Client: The target is valyl-tRNA synthetase from Pseudomonas, possibly just one domain: MRKTWIALMPLVIAGVAHSAQAKELATQDQYMCSWGAGTAARAQELKLSGVSLYAARQKIQVYKFAKSWMRMMALGITEQTYDSPSRFKPTAVRQSFYEDCVRYKLARK

The starting binder is a nanobody: EVQLVESGGGLVQAGESLRLSCAASGSIRFILAMGWYRQPPGKQREGVAAISGSGSTTYAESVKGRFAISKANAKNTVYLQMNSLRPEDTAVYYCKVRKWFHEYWGQGTQVTVSS

Predicted starting complex, target first:
């Protein structure tokens, strides 16, 4: 079954459940980290399913993102995900991205 | 956080070989790329070799054909095999690891090549 590409994915609802670690992170940064984490998880799903990087990139190129930074971020995240030899479940990739993103955003404030 | 520990440096004669190791620990679940940099005496740090998660390698022109980067994913370890060493390879060698948003550096290991 084909999943819709990443914009406004439901995982944003689950991402806000990290109450103990997210108390200082701004809402916009939480959204960006959750969105990026969902993007990484989707890319991992495609990789594990045998979809080529080329095909994954083509889907991103034709998708209508709300903001231009979203396309650039999705391309970068997808390329990084495919470059990794990891066979971790997409949920583990989502968590890895989210945690690193939150740490990065908090350190820059 | 990722902690990096380099080892394998030392004093060798020109033409000899060394193998550097860099072991990563901590939050290592999704490392995107690993690499080696060096800082020769009195000079700026420069890139030597890098290996991506998929195994793609890149090398500085000055070390191509002499150095080989590799990794052991099960050990979260990256290696630098240095063959045909020259006095100009003398430097502190640093390991670097890239994650989604962060880079981490080791403390360095000294390599000294005497003529």
């Amino acid at each position: 079954m084909r999943k819709t590409w990443i914009a406004l994915m439901p995982l944003v609802i689950a991402g806000v459940a990290h109450s103990a670690q997210a108390k200082e992170l701004a809402t916009q940064d939480q959204y960006m980290c959750s969105w990026g984490a969902g993007t990484a998880a989707r890319a991992q799903e495609l990789k594990l399913s045998g979809v080529s990087l080329y095909a994954a990139r083509q889907k991103i190129q034709v998708y209508k993102f709300a903001k231009s930074w979203m396309r650039m971020m999705a391309l970068g995240i997808t390329e990084q995900t495919y470059d990794s030899p990891s066979r971790f479940k997409p949920t583990a990739v989502r968590q890895s991205f989210y945690e690193d993103c939150v740490r990065y955003k908090l350190a820059r404030k | 956080e990722v902690q990096l520990v380099e080892s394998g440096g030392g004093l060798v004669q020109a033409g000899e070989s060394l193998r550097l190791s860099c072991a990563a620990s901590g939050s290592i679940r999704f490392i995107l790329a690993m690499g080696w940099y060096r800082q020769p005496p009195g000079k700026q740090r420069e890139g030597v070799a890098a290996i991506s998660g998929s195994g793609s390698t890149t090398y500085a022109e000055s070390v191509k054909g002499r150095f080989a980067i590799s990794k052991a994913n099960a050990k979260n370890t990256v290696y630098l095999q240095m063959n045909s060493l020259r006095p100009e390879d003398t430097a502190v060698y640093y390991c670097k690891v890239r994650k989604w948003f962060h880079e981490y550096w080791g403390q360095g290991t000294q390599v000294t090549v005497s003529s």

Consultant: All structures and outcomes here come from computational predictions assessed at the interface, not from measurements.

Client: The first trial makes binder swaps G53A in CDR2 and H102N in CDR3, numbering straight along the chain. Neither old residue has known contacts, as the start cannot be placed reliably. How does the variant fare in the predictions?

Consultant: Far better, and both swaps carry forward. A53 rests against target S84. N102 lies against target D100 and Y104 and hydrogen-bonds to D100's side chain and backbone. Its amide, able to donate and accept hydrogen bonds, plausibly anchors the loop.

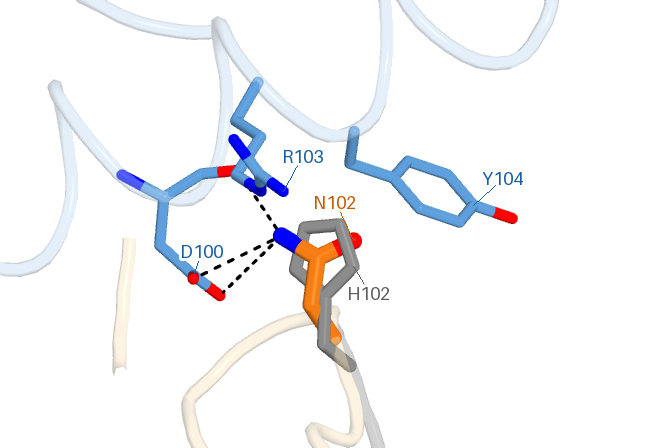
H102N beside target D100, R103 and Y104, with the old side chain gray, the new one orange and target residues blue. These views use one predicted model apiece and draw its polar contacts as dashes; some don't hold up in repeat predictions, and the text doesn't count them.

Client: Next come W100L and F101H in CDR3. Binder W100 touches target A40, Q80, T81, V93, F97 and D100 and hydrogen-bonds to S96. Binder F101 meets target F97, D100, C101 and Y104. Both backbones bond to D100. How would you rate the pair?

Consultant: Very harmful, most likely: the prediction loses any dependable placement. Two large aromatics probably cover this helical surface better than a smaller leucine and a polar histidine, though their effects cannot be separated.

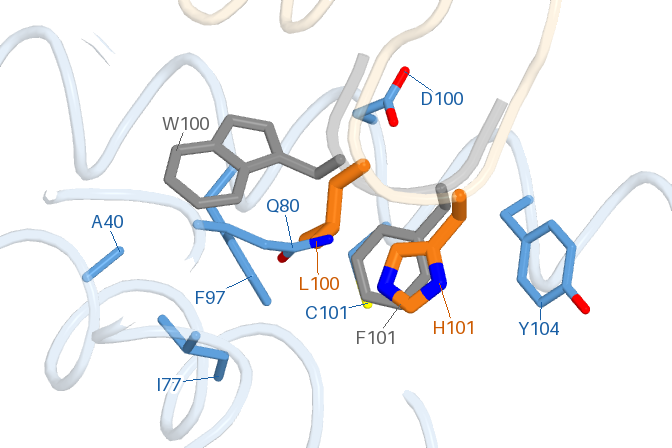
W100L and F101H overlaid on the earlier pose, near target A40, I77, F97 and Y104.

Client: In CDR1, binder R29 touches target F88 and A92, and its backbone bonds to S96. Does R29L sacrifice predicted binding strength?

Consultant: No, it is about preserved, though the swap is not adopted. Leucine loses A92 but keeps F88 and the backbone bond, suggesting that arginine's charge is dispensable.

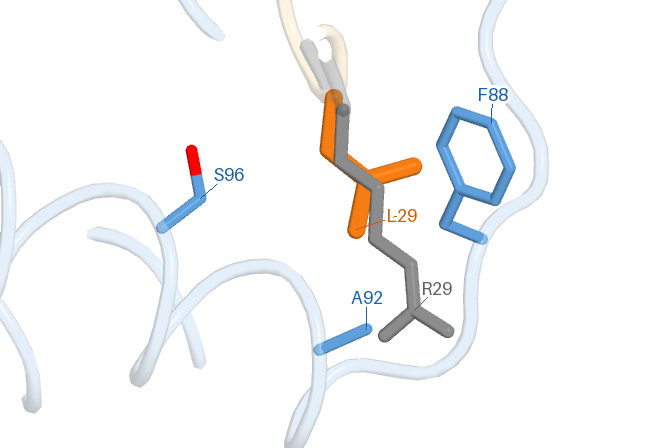
R29L with target F88, A92 and S96.

Client: Binder F30 sits against target T81, S84, S86 and V93, while N102 bonds to target D100. Do F30Y and N102K together strengthen or weaken the modelled complex?

Consultant: They weaken it greatly, and no credible arrangement emerges. Lysine might seem to suit an aspartate, but it probably cannot reproduce asparagine's short-range bonds. Tyrosine's hydroxyl could also crowd its site, so either may be responsible.

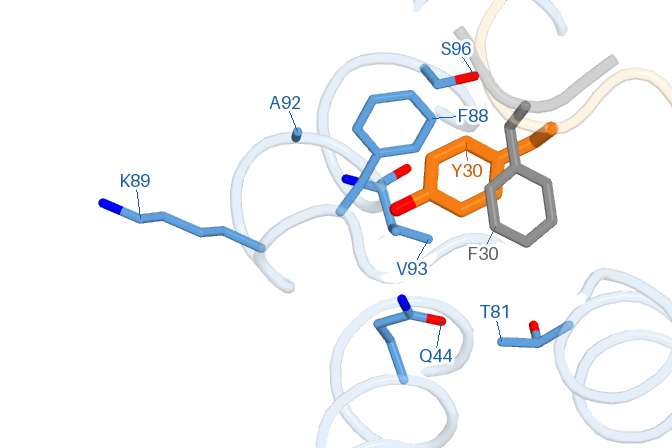
F30Y overlaid on the earlier pose, near target T81, F88 and V93.

Client: Binder L32 touches target Q80, and A53 touches target S84. If L32Q and A53L were made, would predicted binding suffer?

Consultant: Yes, badly, with the binder's position becoming uncertain. Glutamine gives up a nonpolar contact and leucine adds bulk beside the target's loop. Either could be costly.

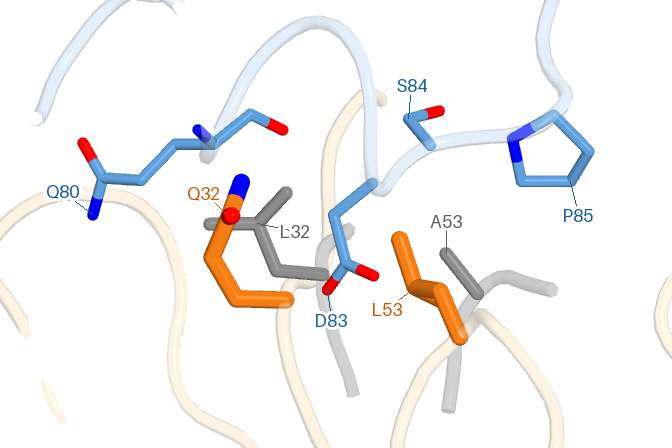
A53L and L32Q with target Q80, D83, S84 and P85.

Client: How does R29E with L32Y compare with the best design so far? Those binder positions currently meet target F88, A92 and S96, and Q80, respectively.

Consultant: It is predicted to fare worse. Y32 still touches Q80, while E29 keeps only F88. A carboxylate may suit that largely nonpolar patch poorly, but the tyrosine could contribute too.

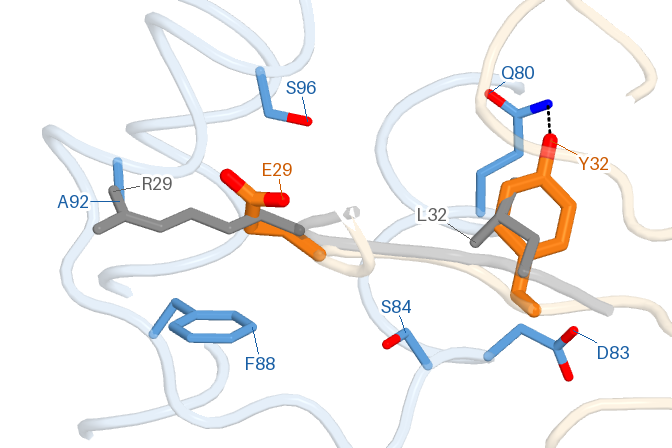
R29E and L32Y with target Q80, F88, A92 and S96.

Client: Rate F101D on its own. It removes the binder ring lying against target F97, D100, C101 and Y104.

Consultant: Severely harmful, according to the prediction, which no longer settles on a binding geometry. Aspartate likely fails twice over, leaving the target's aromatics uncovered and bringing negative charge close to its D100.

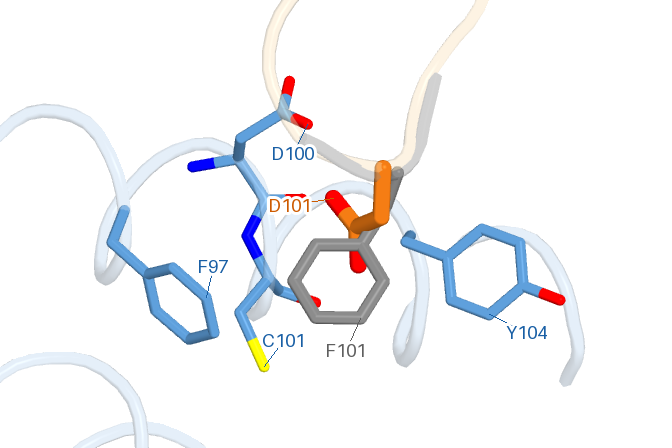
F101D overlaid on the earlier pose, with target F97, D100, C101 and Y104.

Client: A53G removes the binder methyl that touches target S84. Does that sacrifice computed strength?

Consultant: No, it stays about level, and A53 remains. G53's backbone bonds to target D83, and binder S54 gains a backbone bond there too, perhaps offsetting the lost contact. This variant is simply the start plus H102N, so asparagine appears to account for the first trial's gain.

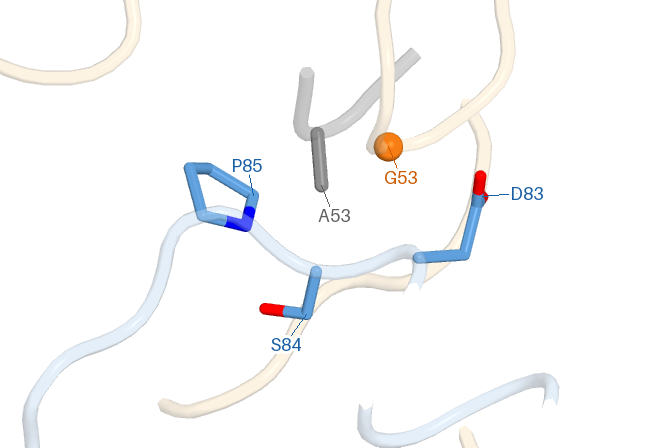
A53G with target D83, S84 and P85.

Client: Does A53F, at that same contact with target S84, strengthen or weaken the predicted complex?

Consultant: It weakens it, even though the ring reaches target P85 as well as S84. With glycine and alanine both tolerated, I infer that a small residue lets CDR2 sit more comfortably against the target.

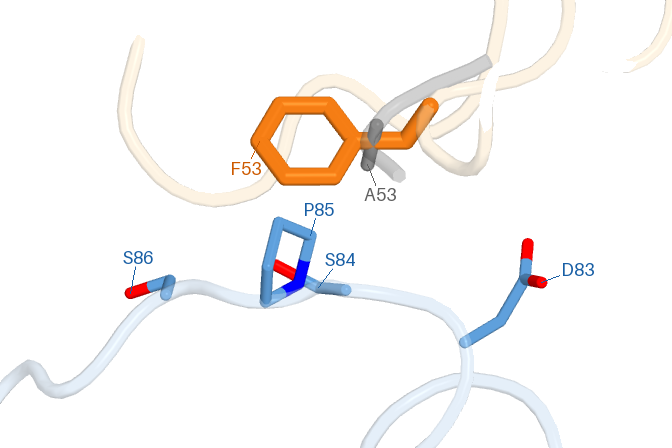
A53F with target D83, S84, P85 and S86.

Client: Binder S54 only grazes target D83 and P85. If S54G were made, would modelled binding suffer?

Consultant: No, it would improve, and this becomes the best design so far. G54's backbone forms hydrogen bonds with D83, including one to its backbone, and binder S52 bonds to D83 too. Glycine's flexibility probably lets the loop settle closer, outweighing binder W100's lost contacts with target Q80 and V93.

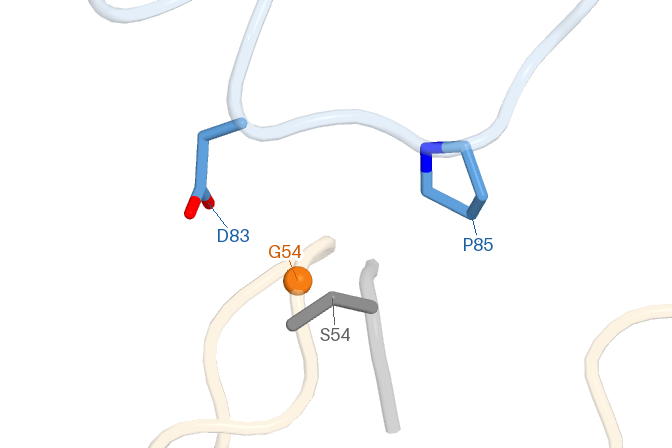
S54G with target D83 and P85.

Client: Now R29L is paired with F101V. Binder R29 currently meets target F88 and S96, and F101 still covers target F97, D100, C101 and Y104. How does this fare?

Consultant: Far worse in the prediction. L29 keeps arginine's contacts, but V101 loses F97 and C101, and extra contacts from binder K99 and W100 do not compensate. Since R29L was neutral earlier, the likely cause is valine's short reach.

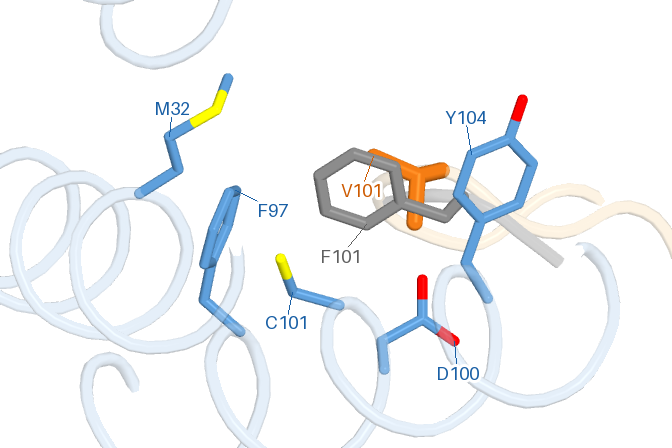
F101V with target M32, F97, D100, C101 and Y104.

Client: How would you rate R29W, replacing the binder arginine that touches target F88 and bonds through its backbone to S96?

Consultant: Strongly harmful, as computed. Tryptophan touches F88 and A92, but the S96 bond disappears, as does binder S52's bond to target D83. The bulky ring may shift the binder, though the contacts do not fully explain so large a drop.

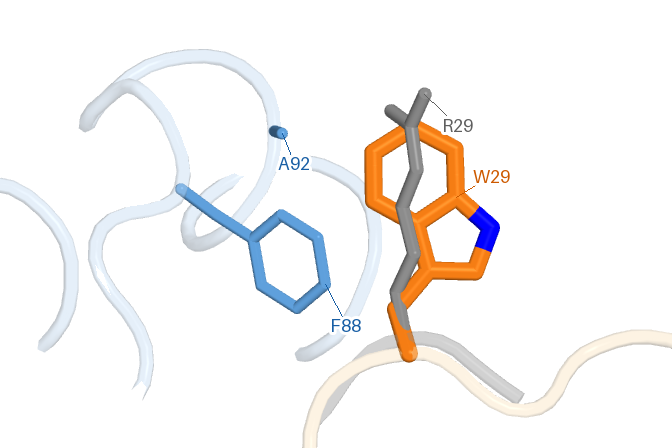
R29W with target F88 and A92.

Client: Binder F30 now lies against target T81, S84, S86, F88 and V93, and F101 against the patch around target F97. Does F30D with F101H sacrifice predicted strength?

Consultant: Yes, a great deal, and no trustworthy docking remains. Both swaps put polar groups where phenyl rings were nestled, probably weakening two nonpolar contacts at once.

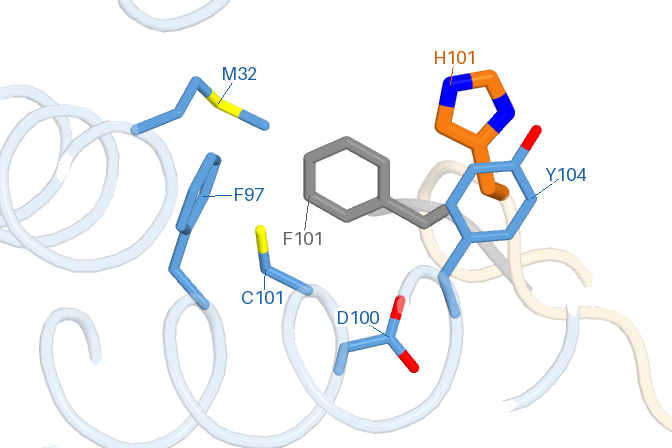
F101H overlaid on the earlier pose, with target F97, D100, C101 and Y104.

Client: Another trial combines F30D, at the same site, with Y104F. The binder's Y104 hydrogen-bonds to target D100 and R103 and leans on R103. Is the modelled complex strengthened or weakened?

Consultant: Greatly weakened, and the binder adopts a different pose. D30 bonds to target Q80, while F104 touches target R108. I suspect the cost of placing a charge near target F88 and V93, but this pair alone cannot establish that.

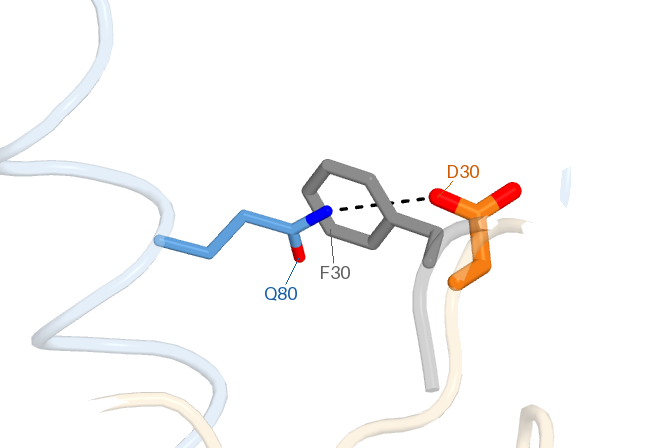
F30D beside target Q80, with the old binder overlaid on the new pose.

Client: If R29V and F30L were made, would predicted binding suffer? Binder R29 meets target F88 and S96, and F30 spans T81, S84, S86, F88 and V93.

Consultant: No, it would improve, and both carry forward. V29 loses the backbone bond but nestles against target F88, A92, V93 and S96, while L30 keeps S84 and V93. Binder K99 takes over from W100 in hydrogen-bonding to S96. The compact nonpolar pair seems to fit better, though neither swap earns the credit alone.

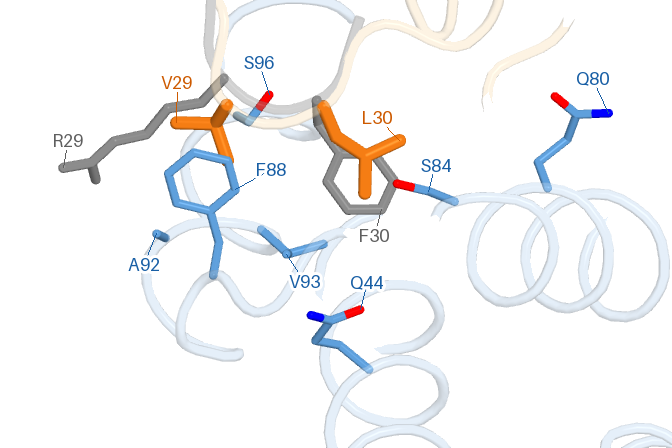
F30L and R29V with target S84, F88, A92, V93 and S96.

Client: How does Y104F alone fare against the best design so far? The binder's tyrosine now hydrogen-bonds to target D100.

Consultant: About equally in the prediction, so tyrosine stays. The bond goes, but binder F104 and N102 both gain contact with target R103. The hydroxyl looks dispensable, which points toward F30D as the trouble in their earlier pairing.

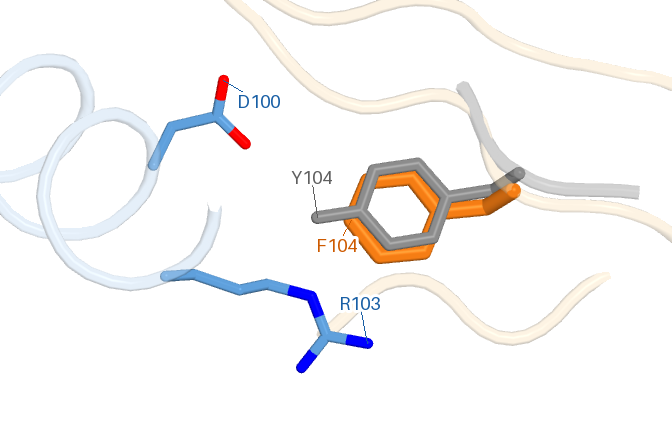
Y104F with target D100 and R103.

Client: Rate K99N, which changes the binder lysine that hydrogen-bonds to target S96.

Consultant: Very harmful, most likely, as the model can no longer place the binder with confidence. Asparagine may be too short to reach S96, and it removes a positive charge near target D100.

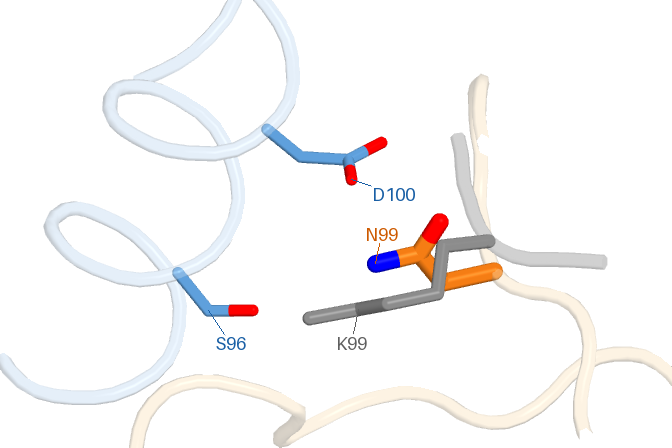
K99N with target S96 and D100.

Client: Which design comes out best overall?

Consultant: The one carrying R29V, F30L, G53A, S54G and H102N, predicted to bind far better than the start and with a confident interface: EVQLVESGGGLVQAGESLRLSCAASGSIVLILAMGWYRQPPGKQREGVAAISAGGSTTYAESVKGRFAISKANAKNTVYLQMNSLRPEDTAVYYCKVRKWFNEYWGQGTQVTVSS

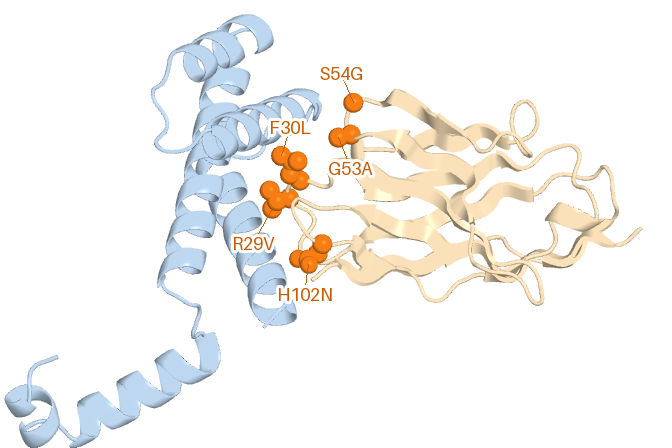
The whole final complex, target pale blue and binder pale orange, with side chains that differ from the start as orange spheres.

Client: What does this target want from a binder?

Consultant: The predictions favor a CDR3 gathered around target D100. That means asparagine at binder 102 for hydrogen bonds, phenylalanine at 101 against target F97, C101 and Y104, and lysine at 99 reaching target S96. Tryptophan at 100 covers target A40, I77 and F97, although it was only changed in a pair.

In CDR1, they favor modest nonpolar side chains at 29 and 30, facing the patch around target F88 and V93, with L32 against target Q80. In CDR2, they favor alanine or glycine at 53 and glycine at 54, bringing the backbone up to target D83. Binder E1 adds an untested salt bridge to target R103, and binder 104 accepts either tyrosine or phenylalanine.

They disfavor bulky rings at 29 or 53, smaller or polar replacements at 101, asparagine at 99 and, less certainly, acidic residues at 29 or 30.